The binder covers a patch of the target made up of beta strand, one face of a helix and the loops nearby, with a mix of aromatic, aliphatic and polar side chains. The target is a glycosyltransferase family 2 protein from Erysipelotrichaceae, and its partner is a 94-residue minibinder.

Target: MALSESGVSVLIPAYNAADYIDKTLQSVIDQQYDDYEIVIVDDGSSDTTIRVIESWKKRYPQKFIIKTQKNSGVSATRNTLLSLARKKYFTFLDSDDYLDN

Starting binder: MIKKFEEFLKELIKKNPKYLDKIKVVKYKDKSGKTEIAVDVEDFLKLMILFYEENKDEIDEELKKLGLEELSKKEVLNLLATEMYKELQERAKQ

Folding the sequences together gives this model.
Amino acid sequence: MALSESGVSVLIPAYNAADYIDKTLQSVIDQQYDDYEIVIVDDGSSDTTIRVIESWKKRYPQKFIIKTQKNSGVSATRNTLLSLARKKYFTFLDSDDYLDN
Amino acid sequence: MIKKFEEFLKELIKKNPKYLDKIKVVKYKDKSGKTEIAVDVEDFLKLMILFYEENKDEIDEELKKLGLEELSKKEVLNLLATEMYKELQERAKQ
């Protein structure tokens, strides 16, 4: 598998994040830099987190990679995120954090 | 016991800075002035595996000491990756 020669994979672990993940995702979308992808791994949420992130993928299908896994903890989730990254660089962003404009 | 192992990994990483020294990291500041990092995926994965392989005996000894032999290699690597990323973040603040 060949990685992209540039760009950033924004890696977001999500677990029961339905109440706050919209602000997090909006902050990434609002960035002026556009050579990025958003990778989200849902770590087996019991709330509507999956429904929320799927609605974002519908709006920006080329920007999102989404995977669900059985609850395995944040360290396992972060490594799943790394395995899905397709850009040259990565950064972690927690689902309850956001990038200022 | 997991927390103690995480602290062991943190100290082992600090004791062996050469691995993280080789990972390409780009620093940037968000609008609030908070320092963020972007880490080269290939460097990070390669140096994580190399760190594990070259320090496997010391890691295995600590797992045994803490009664954590049940952790799989994958679970150990997950913990190592987390501590390596945290250290890269800390370096970026300096």

Every structure and every shift in binding here is computed, not measured. Each candidate changes the running best, which at first is the starting binder.

Problem: Might K24H, N78F and Y85I together make this a weaker binder?

Solution: Yes, it is predicted to be far weaker. In the starting binder, K24 hydrogen-bonds to target Y89, N78 to target N79, and Y85 to the backbone of target F92. The candidate has no reliable placement on the target. Losing those bonds could be why, but no single change can be blamed.

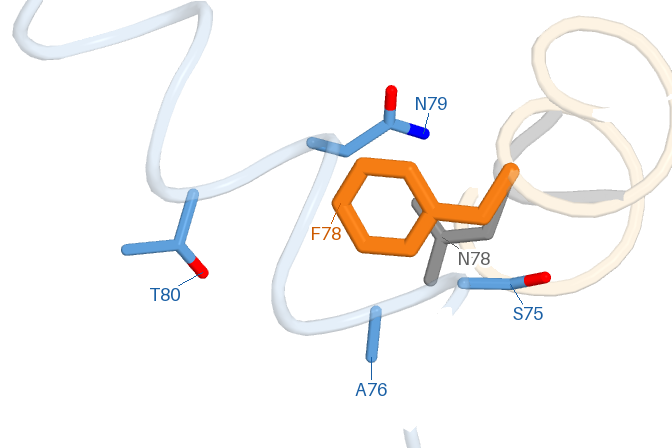
N78F overlaid on the earlier pose, with the old side chain gray, the new one orange, and target S75, A76, N79 and T80 blue. Throughout, dashed lines are the polar contacts of just the one model drawn; the discussion ignores those that don't recur across predictions.

Problem: Is the K31L, A38V, Y85F variant worse at binding than the running best?

Solution: Yes, its predicted binding is worse. L31 adds contact with target Y98, and V38 with target V8. F85 still rests on target F90 and F92, but lacks the hydroxyl that bonds to the F92 backbone. Binder V26 also leaves target Y89, and binder E36 nears the like-charged target D97. The losses seem to outweigh the gains.

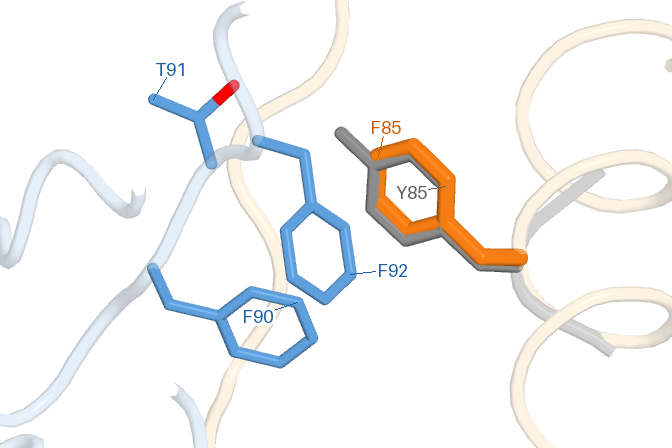
Y85F beside target F90, T91 and F92.

Problem: Does the binder bind the target better with E42V, N78V and Y85N?

Solution: No, the prediction is far worse. Binder E42 only grazes target L3, whereas N78 and Y85 both pack and hydrogen-bond, making their replacement the likelier cause. With no dependable model of the new complex, that remains a guess.

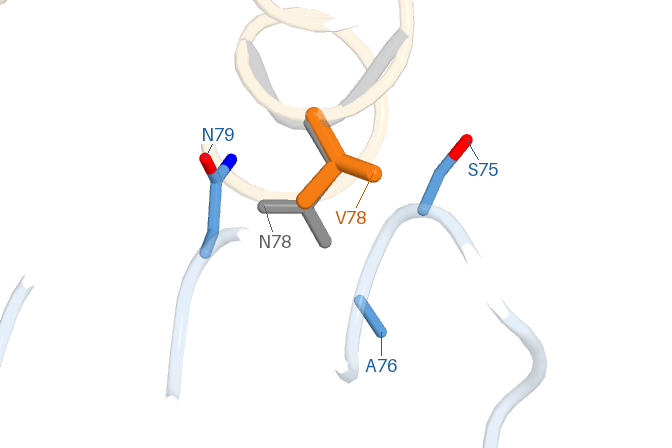
N78V overlaid on the earlier pose, near target S75, A76 and N79.

Problem: Could you tell me whether V39A weakens the binder?

Solution: Not weaker, just equivalent in the prediction. This strand residue pairs with target F90 through a hydrogen bond between backbones, which needs no particular side chain. Alanine keeps that bond and still touches F90. The running best retains valine.

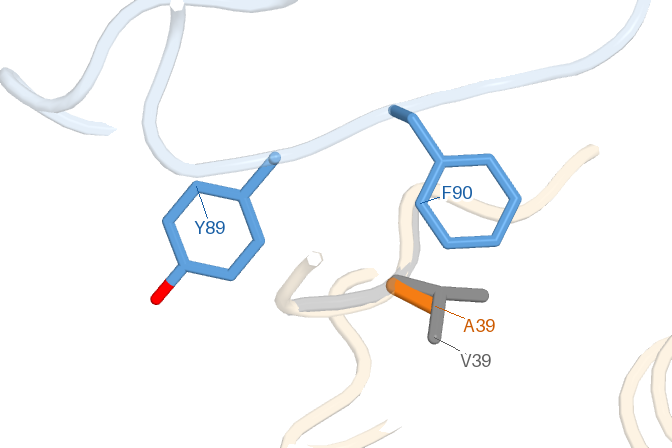
V39A beside target Y89 and F90.

Problem: Is the D40G, F44L, L79R candidate worse at binding than the running best?

Solution: Yes, it is computed to be far worse. It gives up the salt bridge from binder D40 to target K88 and the F44 ring lying against target L82 and F90, while putting a charge at a position that brushes target S75. Any of these might matter, and the new binding arrangement is uncertain.

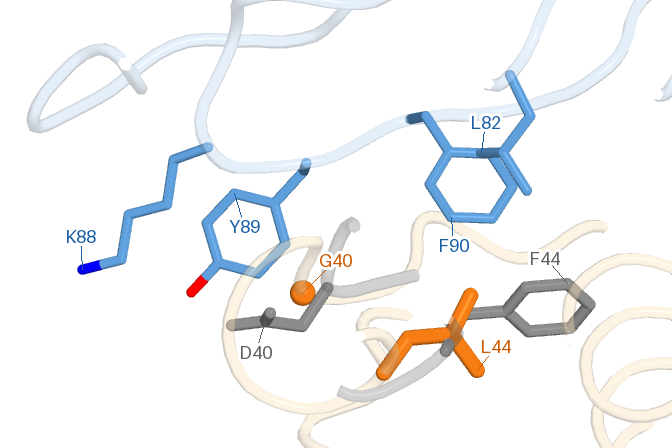
D40G and F44L with target L82, K88, Y89 and F90.

Problem: Does the binder do better with D40R?

Solution: No, predicted binding is much worse. Arginine still lies against target Y89, but puts a positive charge beside target K88, where aspartate forms a salt bridge. Attraction has probably become repulsion.

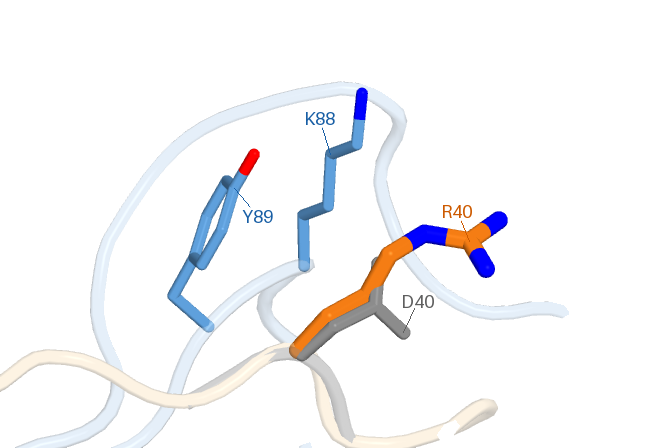
D40R beside target K88 and Y89.

Problem: I wonder, does E42M make this a weaker binder?

Solution: Yes, far weaker by prediction. The original glutamate sits on a binder helix and hardly meets target L3, yet the methionine variant cannot be placed with confidence. The contacts do not explain this result.

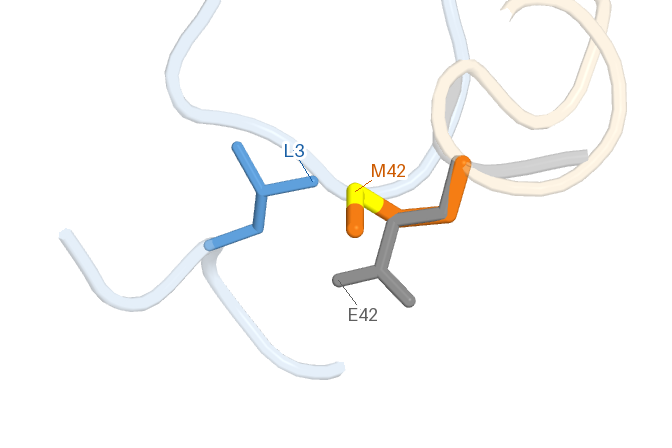
E42M overlaid on the earlier pose, near target L3.

Problem: Is the D40Q variant worse at binding than the running best?

Solution: Yes, it is modelled as far worse. Glutamine touches target K88 and Y89 but cannot form the salt bridge. Elsewhere, binder Y28 gains a hydrogen bond to target T91, and binder A38 loses contact with target Y89. Since a neutral replacement suffers as well as a positive one, the negative charge itself appears to matter.

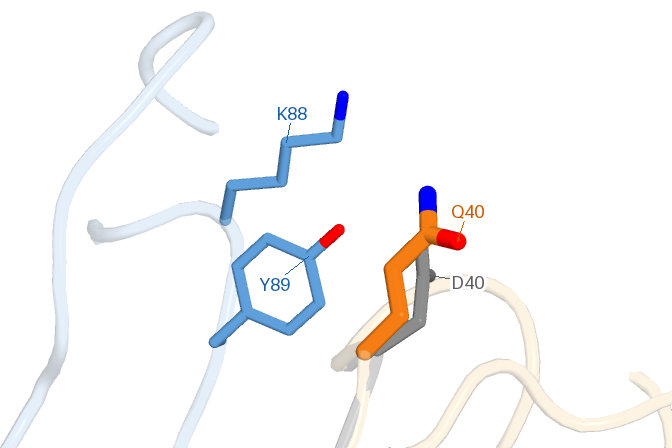
D40Q beside target K88 and Y89.

Problem: Does the binder bind the target better with A38M?

Solution: Yes, predicted binding is better. From the binder's pairing strand, alanine touches only target Y89, while the longer methionine also reaches target V8. Covering more hydrophobic surface is a plausible reason, although valine reaches V8 too, in a candidate whose other changes may mask the benefit. A38M joins the running best.

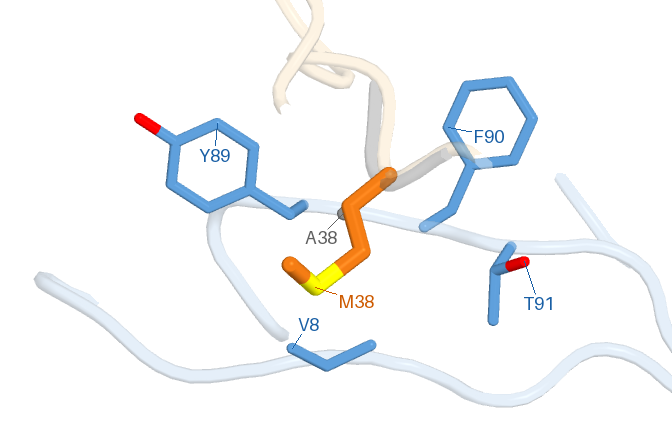
A38M with target V8, Y89, F90 and T91.

Problem: Might L77F make this a weaker binder?

Solution: Not weaker, just equivalent as computed. Binder L77 hydrogen-bonds to target N79 through its backbone, and phenylalanine merely skims that residue. Neither the bond nor the larger ring seems to count for much, and leucine stays.

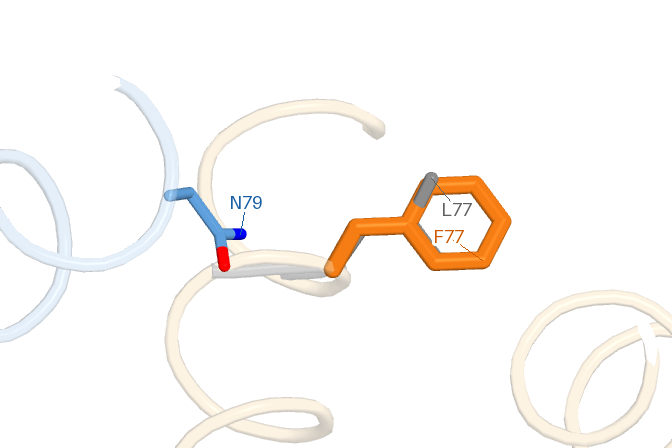
L77F near target N79.

Problem: Is the F44H variant worse at binding than the running best?

Solution: Yes, far worse in the prediction. Phenylalanine spans target L82 and F90, whereas the smaller, more polar histidine keeps only F90. Binder M38 also loses target Y89, and binder Y85 its bond to the backbone of target F92. This spot appears to need a large nonpolar side chain.

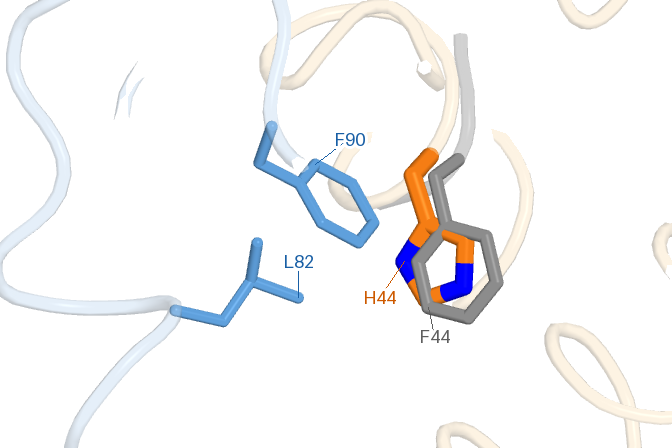
F44H beside target L82 and F90.

Problem: Does the binder hold the target better with A81L?

Solution: Yes, it is expected to bind better. Alanine scarcely reaches target N79 from the binder's helix. Leucine nestles against target R78, N79, L82 and F92, apparently filling a gap between the target's helix and strand. A81L is carried forward alongside A38M.

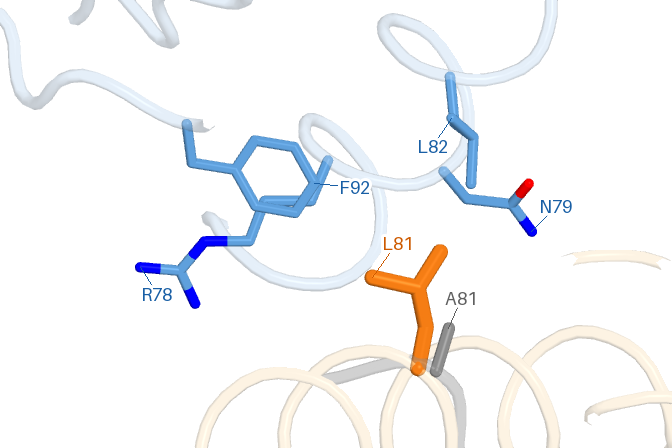
A81L among target R78, N79, L82 and F92.

Problem: Can you tell me if I37K weakens the binder?

Solution: Not weaker, about the same by prediction. The backbone hydrogen bond from binder I37 to target T91 goes, and lysine only brushes target F90 and T91. New contacts may compensate: binder M38 touches target T91, binder Y85 hydrogen-bonds to it, and binder Y28 bonds to target Q31. The change is not kept.

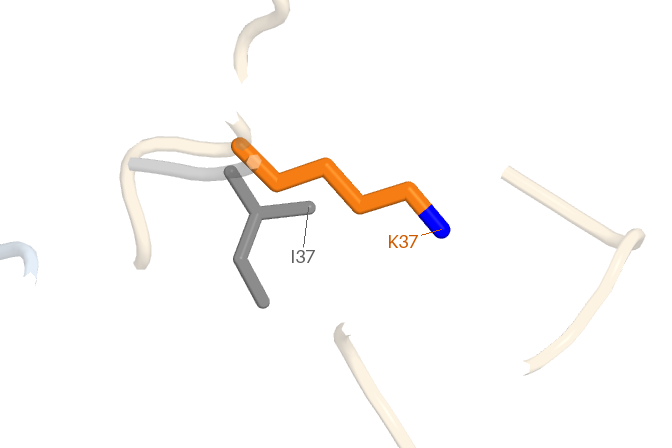
I37K, with no target residue close enough to be drawn.

Problem: Is the K24E, K31G, V41T variant worse at binding than the running best?

Solution: No, it's predicted to be better. In the running best, binder K24 lies near the like-charged target K88. Glutamate removes that pairing and hydrogen-bonds to target Y89. In a binder loop, G31 trades packing against target Y98 for backbone hydrogen bonding, perhaps helped by glycine's flexibility.

T41 keeps valine's backbone bond to target K88 and contact with F90, and its hydroxyl bonds to the backbone of target K87 and K88. Its other packing shifts from target L82, K88 and Y89 to L3. Meanwhile binder Y28 settles against target T91, and binder V26 and M38 lose target Y89. All three changes are kept, though the credit cannot be divided among them.

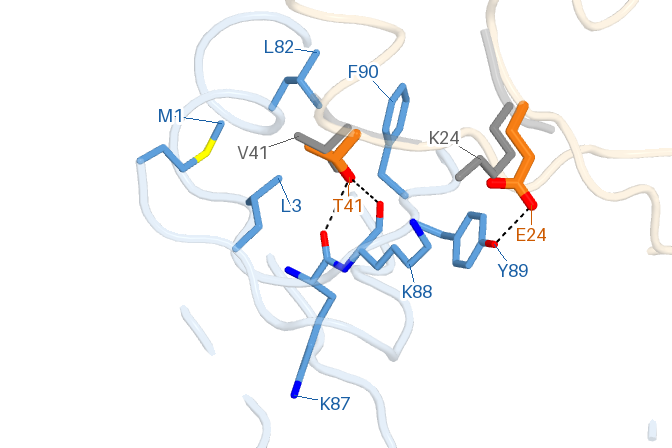
V41T and K24E with target L3, L82, K87, K88, Y89 and F90.

Problem: Does this updated binder bind better with V39A?

Solution: No, the prediction is about the same. Alanine again preserves both the backbone bond and the contact with target F90, suggesting that the backbone does most of the work here. Valine stays.

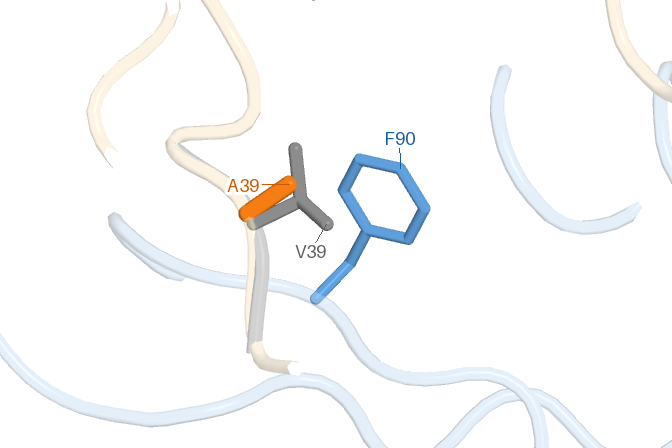
V39A beside target F90.

Problem: Would E24K, D40N and T82D make this a weaker binder?

Solution: Yes, far weaker as modelled. K24 has no stable contact where glutamate bonds to target Y89, and N40 loses the salt bridge to target K88. D82 exchanges hydrogen bonds to target S75 and R78 for a salt bridge to R78, while binder Y28 stops packing against target T91. The earlier single changes at position 40 make D40N a suspect, but it is not isolated here.

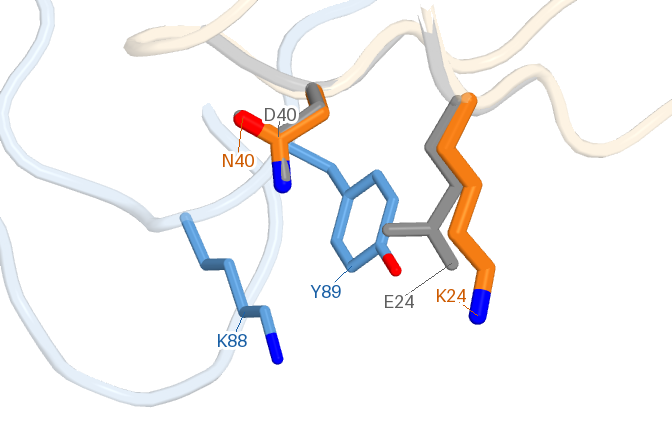
D40N and E24K with target K88 and Y89.

Problem: Is the N78A variant worse at binding than the running best?

Solution: No, they're predicted to be comparable. Alanine still touches target S75 and N79, but gives up A76 and the hydrogen bond to N79. Binder T82 also loses its bond to target R78. These bonds look dispensable here, a caution against blaming position 78 for the earlier combined losses. The running best keeps N78.

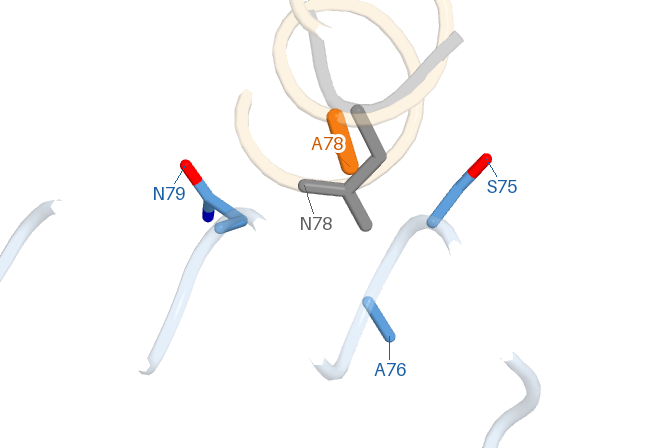
N78A beside target S75, A76 and N79.

The best design overall carries K24E, K31G, A38M, V41T and A81L. It is predicted to bind far better than the start, with a confidently modelled interface.

Final binder: MIKKFEEFLKELIKKNPKYLDKIEVVKYKDGSGKTEIMVDTEDFLKLMILFYEENKDEIDEELKKLGLEELSKKEVLNLLLTEMYKELQERAKQ

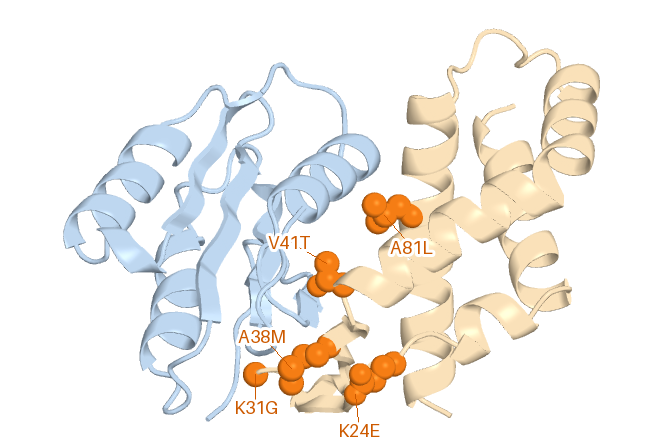
The final complex, with the target pale blue, the binder pale orange and side chains that differ from the start as orange spheres.

So what does this target want? The predictions favor a binder that lays its backbone along target K88 to T91, hydrogen-bonding through binder positions 37, 39 and 41, with either valine or alanine at 39. Beside that seam, they favor aspartate at binder position 40, facing target K88. Bulky binder side chains cover target L82, F90 and F92: phenylalanine at 44, leucine at 81 and tyrosine at 85, although the tyrosine is only ever changed in combination. Methionine is preferred to alanine at 38, and binder E24, G31 and T41 help as a set.

The predictions leave some freedom in the side chains at binder positions 37, 77 and 78. They argue against neutralizing or reversing the charge at 40, putting a polar ring at 44 and, for reasons the contacts do not reveal, replacing binder E42 with methionine.